# A nanobody interface on a nicotinate-nucleotide adenylyltransferase

The surface covered by this nanobody is a patchwork of loops and helices, with a few strand residues, where aromatic side chains lie among polar and charged ones. It belongs to a probable nicotinate-nucleotide adenylyltransferase from a Thermotogota bacterium.

Target sequence: MYGIFGGSFNPPHNAHVVIGTLAVEVLHLEKLYVVPSYAPPHKTTTCLAPFEKRLLWVKKAFSKVKKVEVVDIESTLPTPSYALRTIEWFEKNVGKEICFLVGEDALSYLEKWYRYRELLGKVRSIAVYPRYCNKPFEEHARSVLKDLYSKIVWLDLPIIQLSATRIRERAKKGLPINGMVPESIEESVLTYYKGASVNGGP

Starting nanobody: QVQLVESGGGLVRTGGSLRLSCAASGSFVNINLAKWYRQAPGLQREWIATIDDDGDTYYASSVEGRFTGSRENEETVYLYLNNLEPEDTAVYYCEVFISSARKFYWGQGTQVTVSS

Modelled complex:
Amino acid sequence: MYGIFGGSFNPPHNAHVVIGTLAVEVLHLEKLYVVPSYAPPHKTTTCLAPFEKRLLWVKKAFSKVKKVEVVDIESTLPTPSYALRTIEWFEKNVGKEICFLVGEDALSYLEKWYRYRELLGKVRSIAVYPRYCNKPFEEHARSVLKDLYSKIVWLDLPIIQLSATRIRERAKKGLPINGMVPESIEESVLTYYKGASVNGGP
Amino acid sequence: QVQLVESGGGLVRTGGSLRLSCAASGSFVNINLAKWYRQAPGLQREWIATIDDDGDTYYASSVEGRFTGSRENEETVYLYLNNLEPEDTAVYYCEVFISSARKFYWGQGTQVTVSS
């Protein structure tokens, strides 16, 4: 069984690294593939860093994490970057034993994902890491997924109160981000978002 | 206590644009997840966008490519409405989750009216 961990990673941060590391252990994964989105199916904020920069940051952030491989396959897939297309690529090229890793906030809109029933049919499980106390989105997910809720596996992982939004906000103000992102990308992340604030663009 | 303020609605011609905002105020208040809905007269409330904690956005097919959700900080989310059509006429609502309060909050709604 292997995992897929998708996201914009704008920037990647230490919560991503901790969750990825612990998910490999708790789920007994043979490998976790970290997959930065190329062209998210939705427009993002004006502060979205270029794909090549996000890819480099993710590679550095996970470089010392065992059983983790950063993959840029979304740059080669049709746009928009729907999760189903990524899953289909992995099913064809890697194997059928897929564990798809998401934060619990995704449960609030999982039924809105492109062809979500087909997606749930292709994965072995949706592994959910907690973001908030008391699982505020569990009841919604049970109600809308019904029988498909059997695909949901809650991970007993720490709740880590970091967000890319807070990190970008701090960087724009010239505030420290030490300990929020991996040291290997800290200066690059700070410089990128600080420059975006001063020059009015990425 | 959390206060949630929506703004940015109004009257605009077909093809026009508006920016809606949803701002939370209070000490240590952070919007962890925001959703935008709309309700046209006589219709059910429709989900149109989600903005997550990292600023990633998700859209209903009815507005994809025309509407853009965004956030610059943890207290405010925006919805940019571009290329507006008369069928976009509705009251627009934000729903936010604030984990420090362990609650979901709804805005009062802001009217958007698109004239032909």

All structures and outcomes described here are computed, not measured. Numbering is sequential along each chain and follows no antibody convention. Every swap is in the binder, and each mutant is compared with the baseline, the best design so far.

## 1. Position 54

Swapping D to L at position 54 gives a far poorer predicted binder. In CDR2, D54 rests against target A164 and hydrogen-bonds to its backbone, while its own backbone bonds to target R168. The mutant has no reliable pose, suggesting that this site needs a polar side chain.

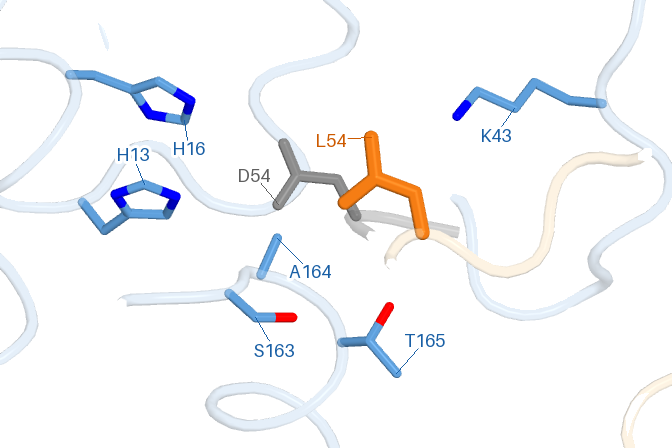
D to L at position 54, with the old side chain gray, the new one orange, and target residues including H16 and A164 blue. Here and below, any dashes link polar atoms that lie close in one sampled model; the text counts only contacts that most of the models share.

## 2. Position 55

With G to A at position 55, the mutant scores below the baseline. This CDR2 glycine only grazes target T165 and R168, and the alanine version cannot be placed with confidence. Such faint contacts leave the loss unexplained.

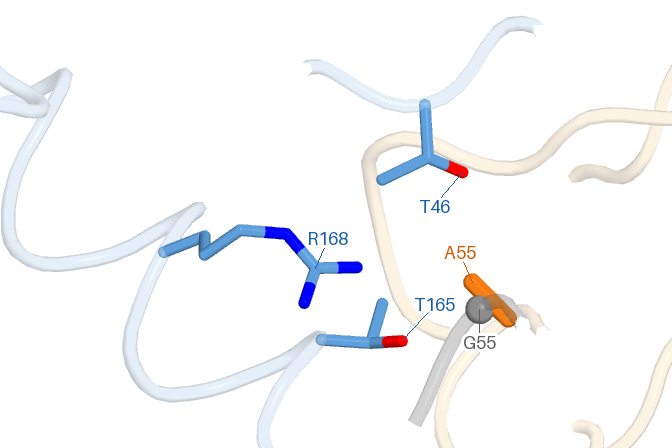
G to A at position 55, beside target T46, T165 and R168.

## 3. Position 35

The calculation disfavors K to Y at position 35. In CDR1, K35 lies against target S108 and hydrogen-bonds to its backbone. The mutant finds no dependable pose, perhaps because a rigid ring cannot reproduce the reach of a flexible amine.

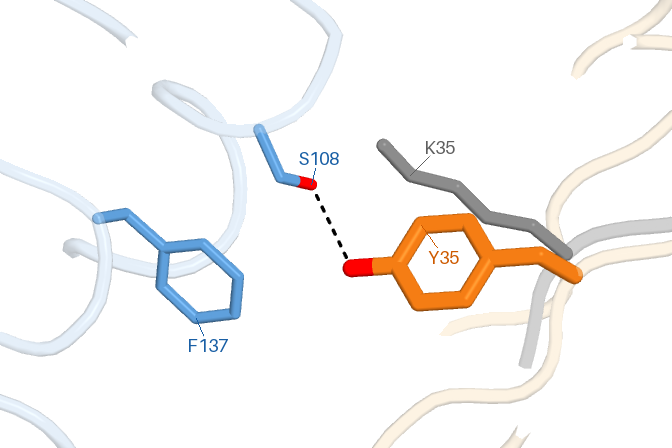
K to Y at position 35, with target S108 and F137.

## 4. Position 52

Changing D to K at position 52 makes the nanobody far less likely to bind, by the model. D52 of CDR2 sits near target D105, so reversing its charge might seem helpful, yet the pose becomes uncertain. That charge pairing alone does not explain the result.

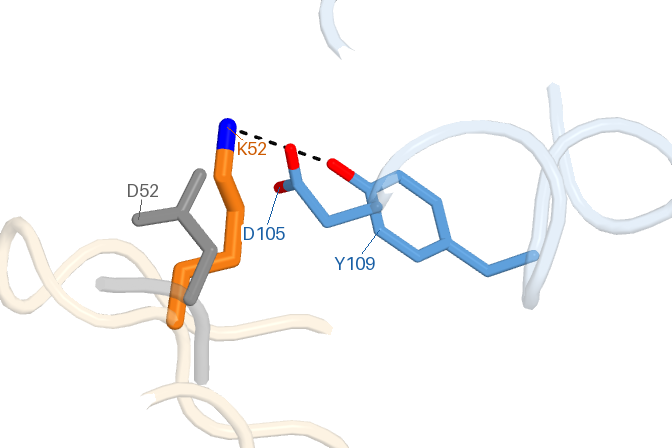
D to K at position 52, near target D105 and Y109.

## 5. Position 30

The swap of N to Y at position 30 yields a better predicted binder and becomes the baseline. The CDR1 asparagine hardly reaches target R166, whereas tyrosine lies against it, plausibly because a broad ring suits arginine's flat end.

Binder D52 and D53 gain hydrogen bonds to target Y109 and Y132, respectively, and binder D54 gains a salt bridge to target R131. Framework N73 and E74 lose their packing against target E169 and R166.

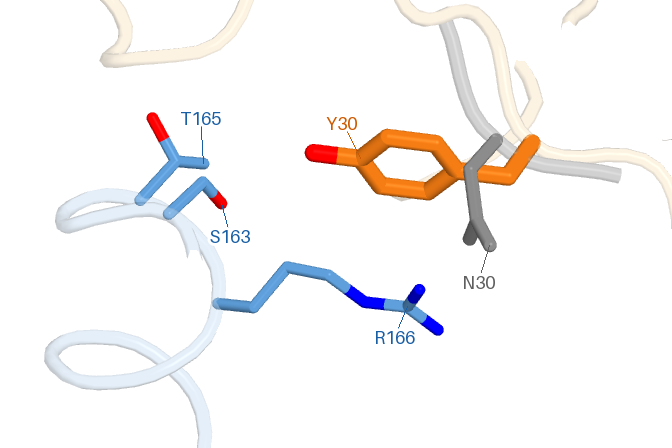
N to Y at position 30, with target S163, T165 and R166.

## 6. Position 99

A mutant carrying S to L at position 99 scores far below the baseline. In CDR3, S99 touches target Y132 and hydrogen-bonds to target Q161. No trustworthy pose emerges with leucine, whose branched side chain may be too bulky here.

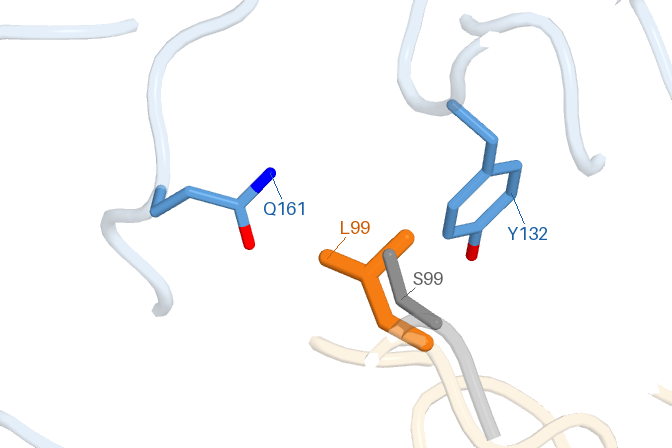
S to L at position 99, beside target Y132 and Q161.

## 7. Position 58

Y to E at position 58 is strongly favored by the calculation and is carried forward. The CDR2 tyrosine contacts target H42 and Y109, hydrogen-bonding to the latter. Glutamate instead lies against target Y109 and W113, and its slimmer, flexible chain may fit better among these rings.

Binder D53 now meets target S163 and forms a backbone hydrogen bond with T165, though it also approaches the like-charged target D105. Binder Y30 loosens from target R166, and the recently gained hydrogen bonds to target Y109 and Y132 disappear.

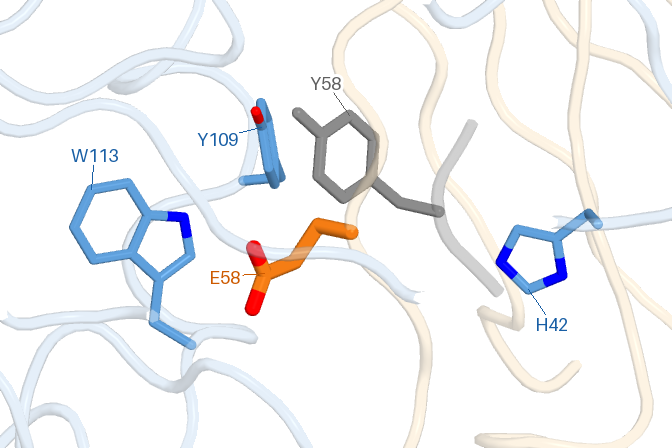
Y to E at position 58, among target H42, Y109 and W113.

## 8. Position 99

With S to A at position 99, the mutant scores about level with the baseline and is not kept. Both side chains touch target Y132. Binder Y30 and D53 gain packing against target R166 and R131, respectively, while the backbone bond to target T165 is lost. Taken with the leucine result, this suggests that small size matters more than the hydroxyl.

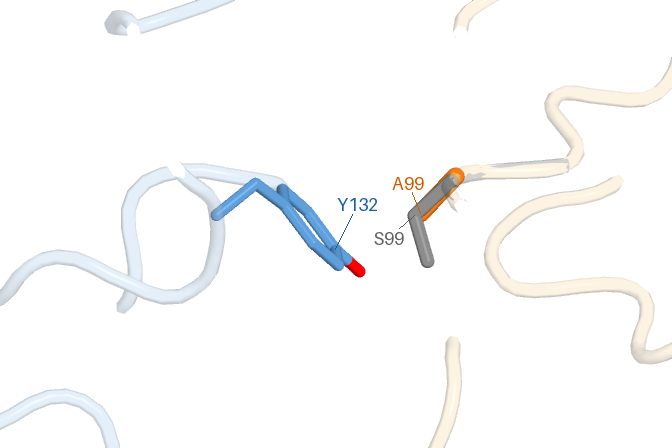
S to A at position 99, next to target Y132.

## 9. Positions 28, 30 and 55

Together, F to G at position 28, Y to S at position 30 and G to L at position 55 make binding more likely, by the model, and all three enter the baseline. In CDR1, position 28 has no lasting target contact before or after, and position 30 gives up a glancing touch on target R166. In CDR2, L55 reaches target W113, a natural hydrophobic partner for leucine.

Binder N32 gains a hydrogen bond to target Y132, and binder L33 and D52 engage target Y109. Binder D53 loses its interactions with target D105, R131 and S163. The leucine contact is a plausible contributor, but these swaps are not tested separately.

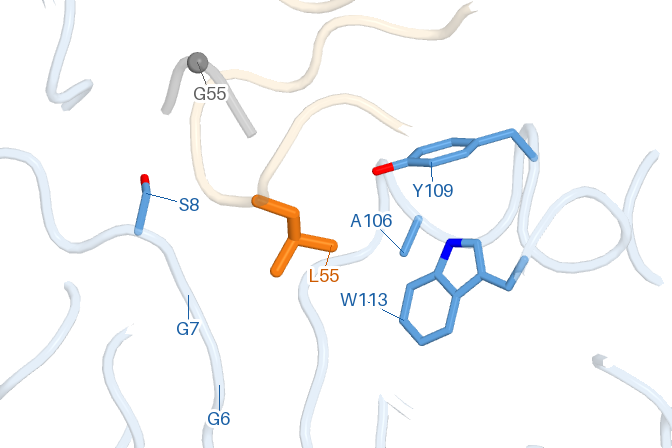
G to L at position 55, with the old binder laid onto the new pose, near target S8, Y109 and W113.

## 10. Position 56

The calculation has no clear preference for D to S at position 56, so aspartate stays. Either CDR2 side chain hydrogen-bonds to target S37, although binder D54 loses a backbone bond to target S8 in the mutant. The charge at position 56 appears dispensable.

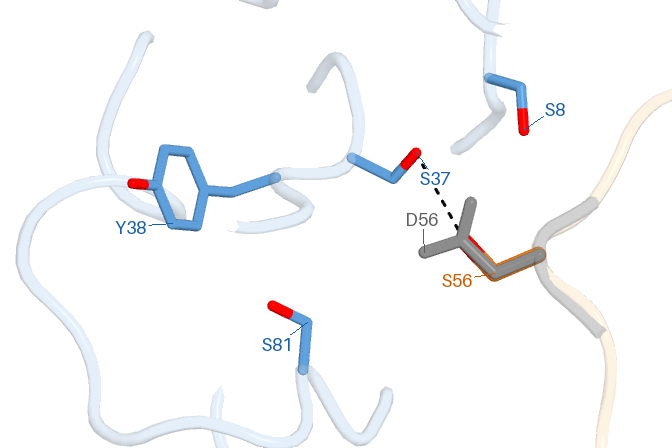
D to S at position 56, with target S8, S37, Y38 and S81.

## 11. Positions 55, 58 and 102

Combining L to G at position 55, E to Y at position 58 and R to G at position 102 produces a far poorer predicted binder. Position 55 loses target W113, position 58 keeps target Y109 but loses W113 and a hydrogen bond to the Y114 backbone, and position 102 in CDR3 releases target Y132.

The pose shifts, and binder D53 regains its salt bridge to target R131. Reduced contact with the target's aromatic residues may explain the decline, though this mutant cannot apportion it among the swaps.

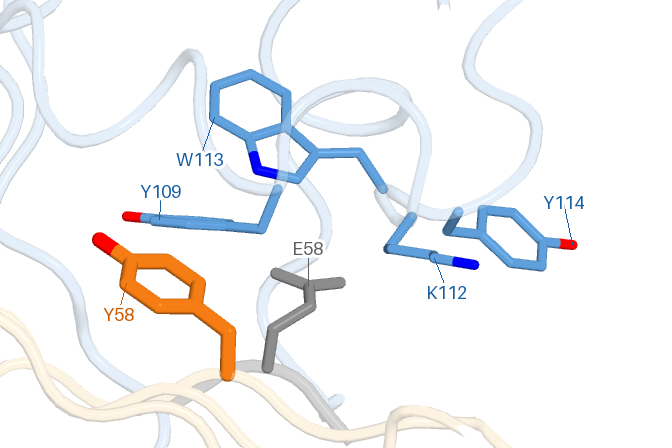
E to Y at position 58, beside target Y109, K112, W113 and Y114.

## 12. Position 53

D to V at position 53 is heavily disfavored by the calculation. This CDR2 aspartate hydrogen-bonds to the backbone of target A164 and T165 and to the T165 side chain. Valine touches target S163 and bonds to T165 only through its own backbone.

Binder D54 shifts its contacts toward target H13 and A164, and binder D52 loses target Y109. The likely cost is the missing carboxylate, which is well suited to accepting bonds from backbone amides at the start of a helix.

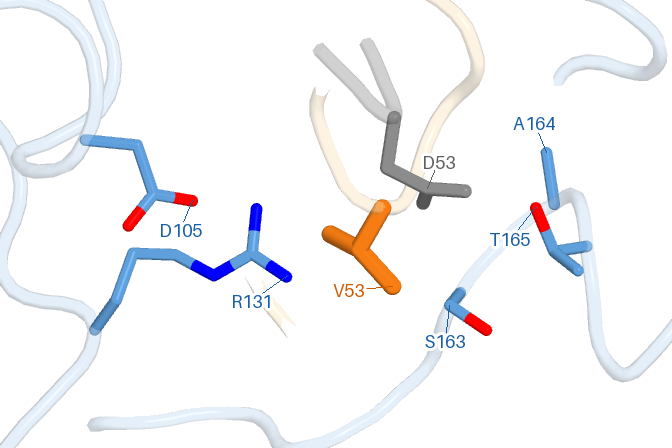
D to V at position 53, near target S163, A164 and T165.

## 13. Position 58

On its own, E to Y at position 58 scores far below the baseline. Tyrosine still contacts target Y109 and W113 but lacks glutamate's hydrogen bond to the target Y114 backbone. Binder D52 also loses its packing on target Y109, and the bonds of binder D53 rearrange. Contact with the rings thus seems insufficient, and this swap alone could account for much of the decline in mutant 11.

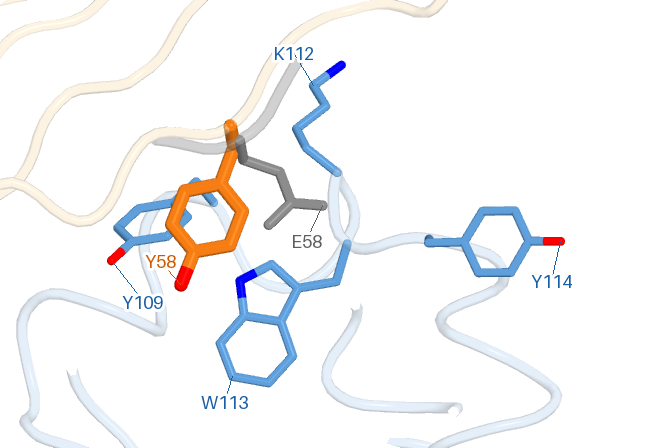
E to Y at position 58, with target Y109, W113 and Y114.

## 14. Position 58

After E to S at position 58, the nanobody is less likely to bind, by the model. Serine touches and hydrogen-bonds to target Y109, but appears too short to reach target W113 or Y114. Binder L33 trades target Y109 for D105, binder N32 and D52 lose hydrogen bonds, and a restored salt bridge from binder D53 to target R131 does not compensate.

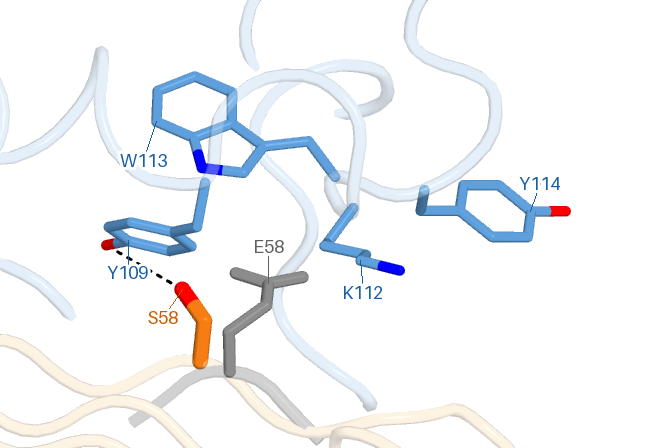
E to S at position 58, among target Y109, W113 and Y114.

## 15. Positions 52, 54 and 58

The calculation disfavors the combination of D to Y at position 52, D to E at position 54 and E to S at position 58. Binder Y52 rests on target D105 and Y109, removing a like-charge pairing but also the hydrogen bond to Y109. Binder E54 keeps bonds to target S8 and H16 but loses the salt bridge to R131. Binder S58 retains only target Y109.

Because serine at position 58 is already disfavored alone, the effects of the other two swaps remain uncertain.

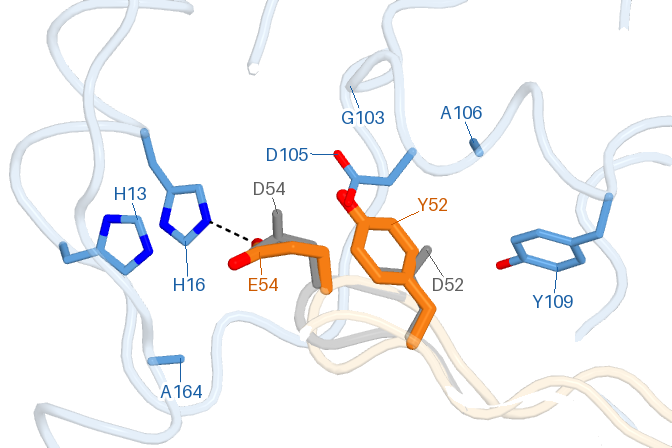
D to E at position 54 and D to Y at position 52, near target H13, H16, D105 and Y109.

## 16. Position 54

Swapping D to T at position 54 leaves a much poorer predicted binder. In the baseline, D54 bonds through its backbone to target S8, hydrogen-bonds to target H16 and forms a salt bridge with target R131. Threonine, like leucine earlier, gives no reliable pose, suggesting that polarity is not enough without a carboxylate.

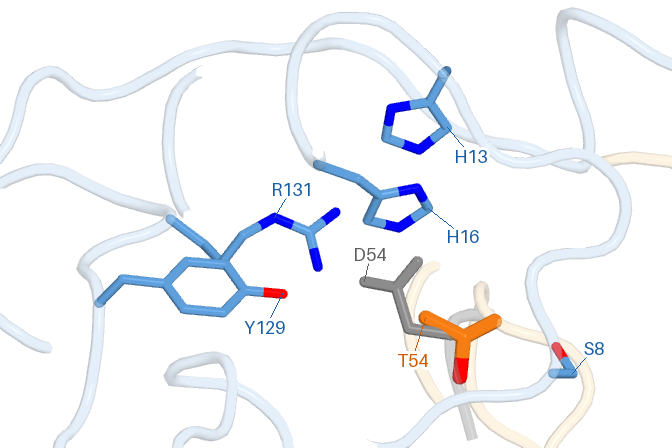
D to T at position 54, with the mutant laid onto the earlier design's pose, near target S8, H16 and R131.

## The resulting design

The best design is mutant 9, a far better predicted binder than the starting nanobody, with a confidently modelled interface. Relative to the start, it carries F to G at position 28, N to S at position 30, G to L at position 55 and Y to E at position 58.

Final sequence: QVQLVESGGGLVRTGGSLRLSCAASGSGVSINLAKWYRQAPGLQREWIATIDDDLDTEYASSVEGRFTGSRENEETVYLYLNNLEPEDTAVYYCEVFISSARKFYWGQGTQVTVSS

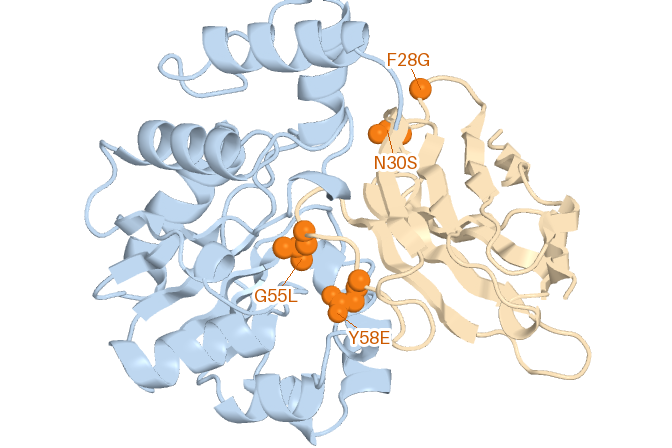
The whole final complex, with the target pale blue, the binder pale orange and side chains that differ from the start as orange spheres.

## What this target wants from a binder

The predictions favor an acidic CDR2, with D53 bonding to target A164 and T165, D54 engaging target H16 and R131, and E58 extending past target Y109 and W113 to the Y114 backbone. Binder L55 adds hydrophobic contact with target W113, although its benefit is never isolated. Around this core, the predictions favor keeping binder K35 against target S108 and a small residue at position 99, while position 56 accepts aspartate or serine. In CDR3, F97 and F104 cover target F137 but remain untested.

The swaps to avoid, by the model, are valine at position 53, leucine or threonine at 54, tyrosine or serine at 58, lysine at 52, alanine at 55, tyrosine at 35 and leucine at 99.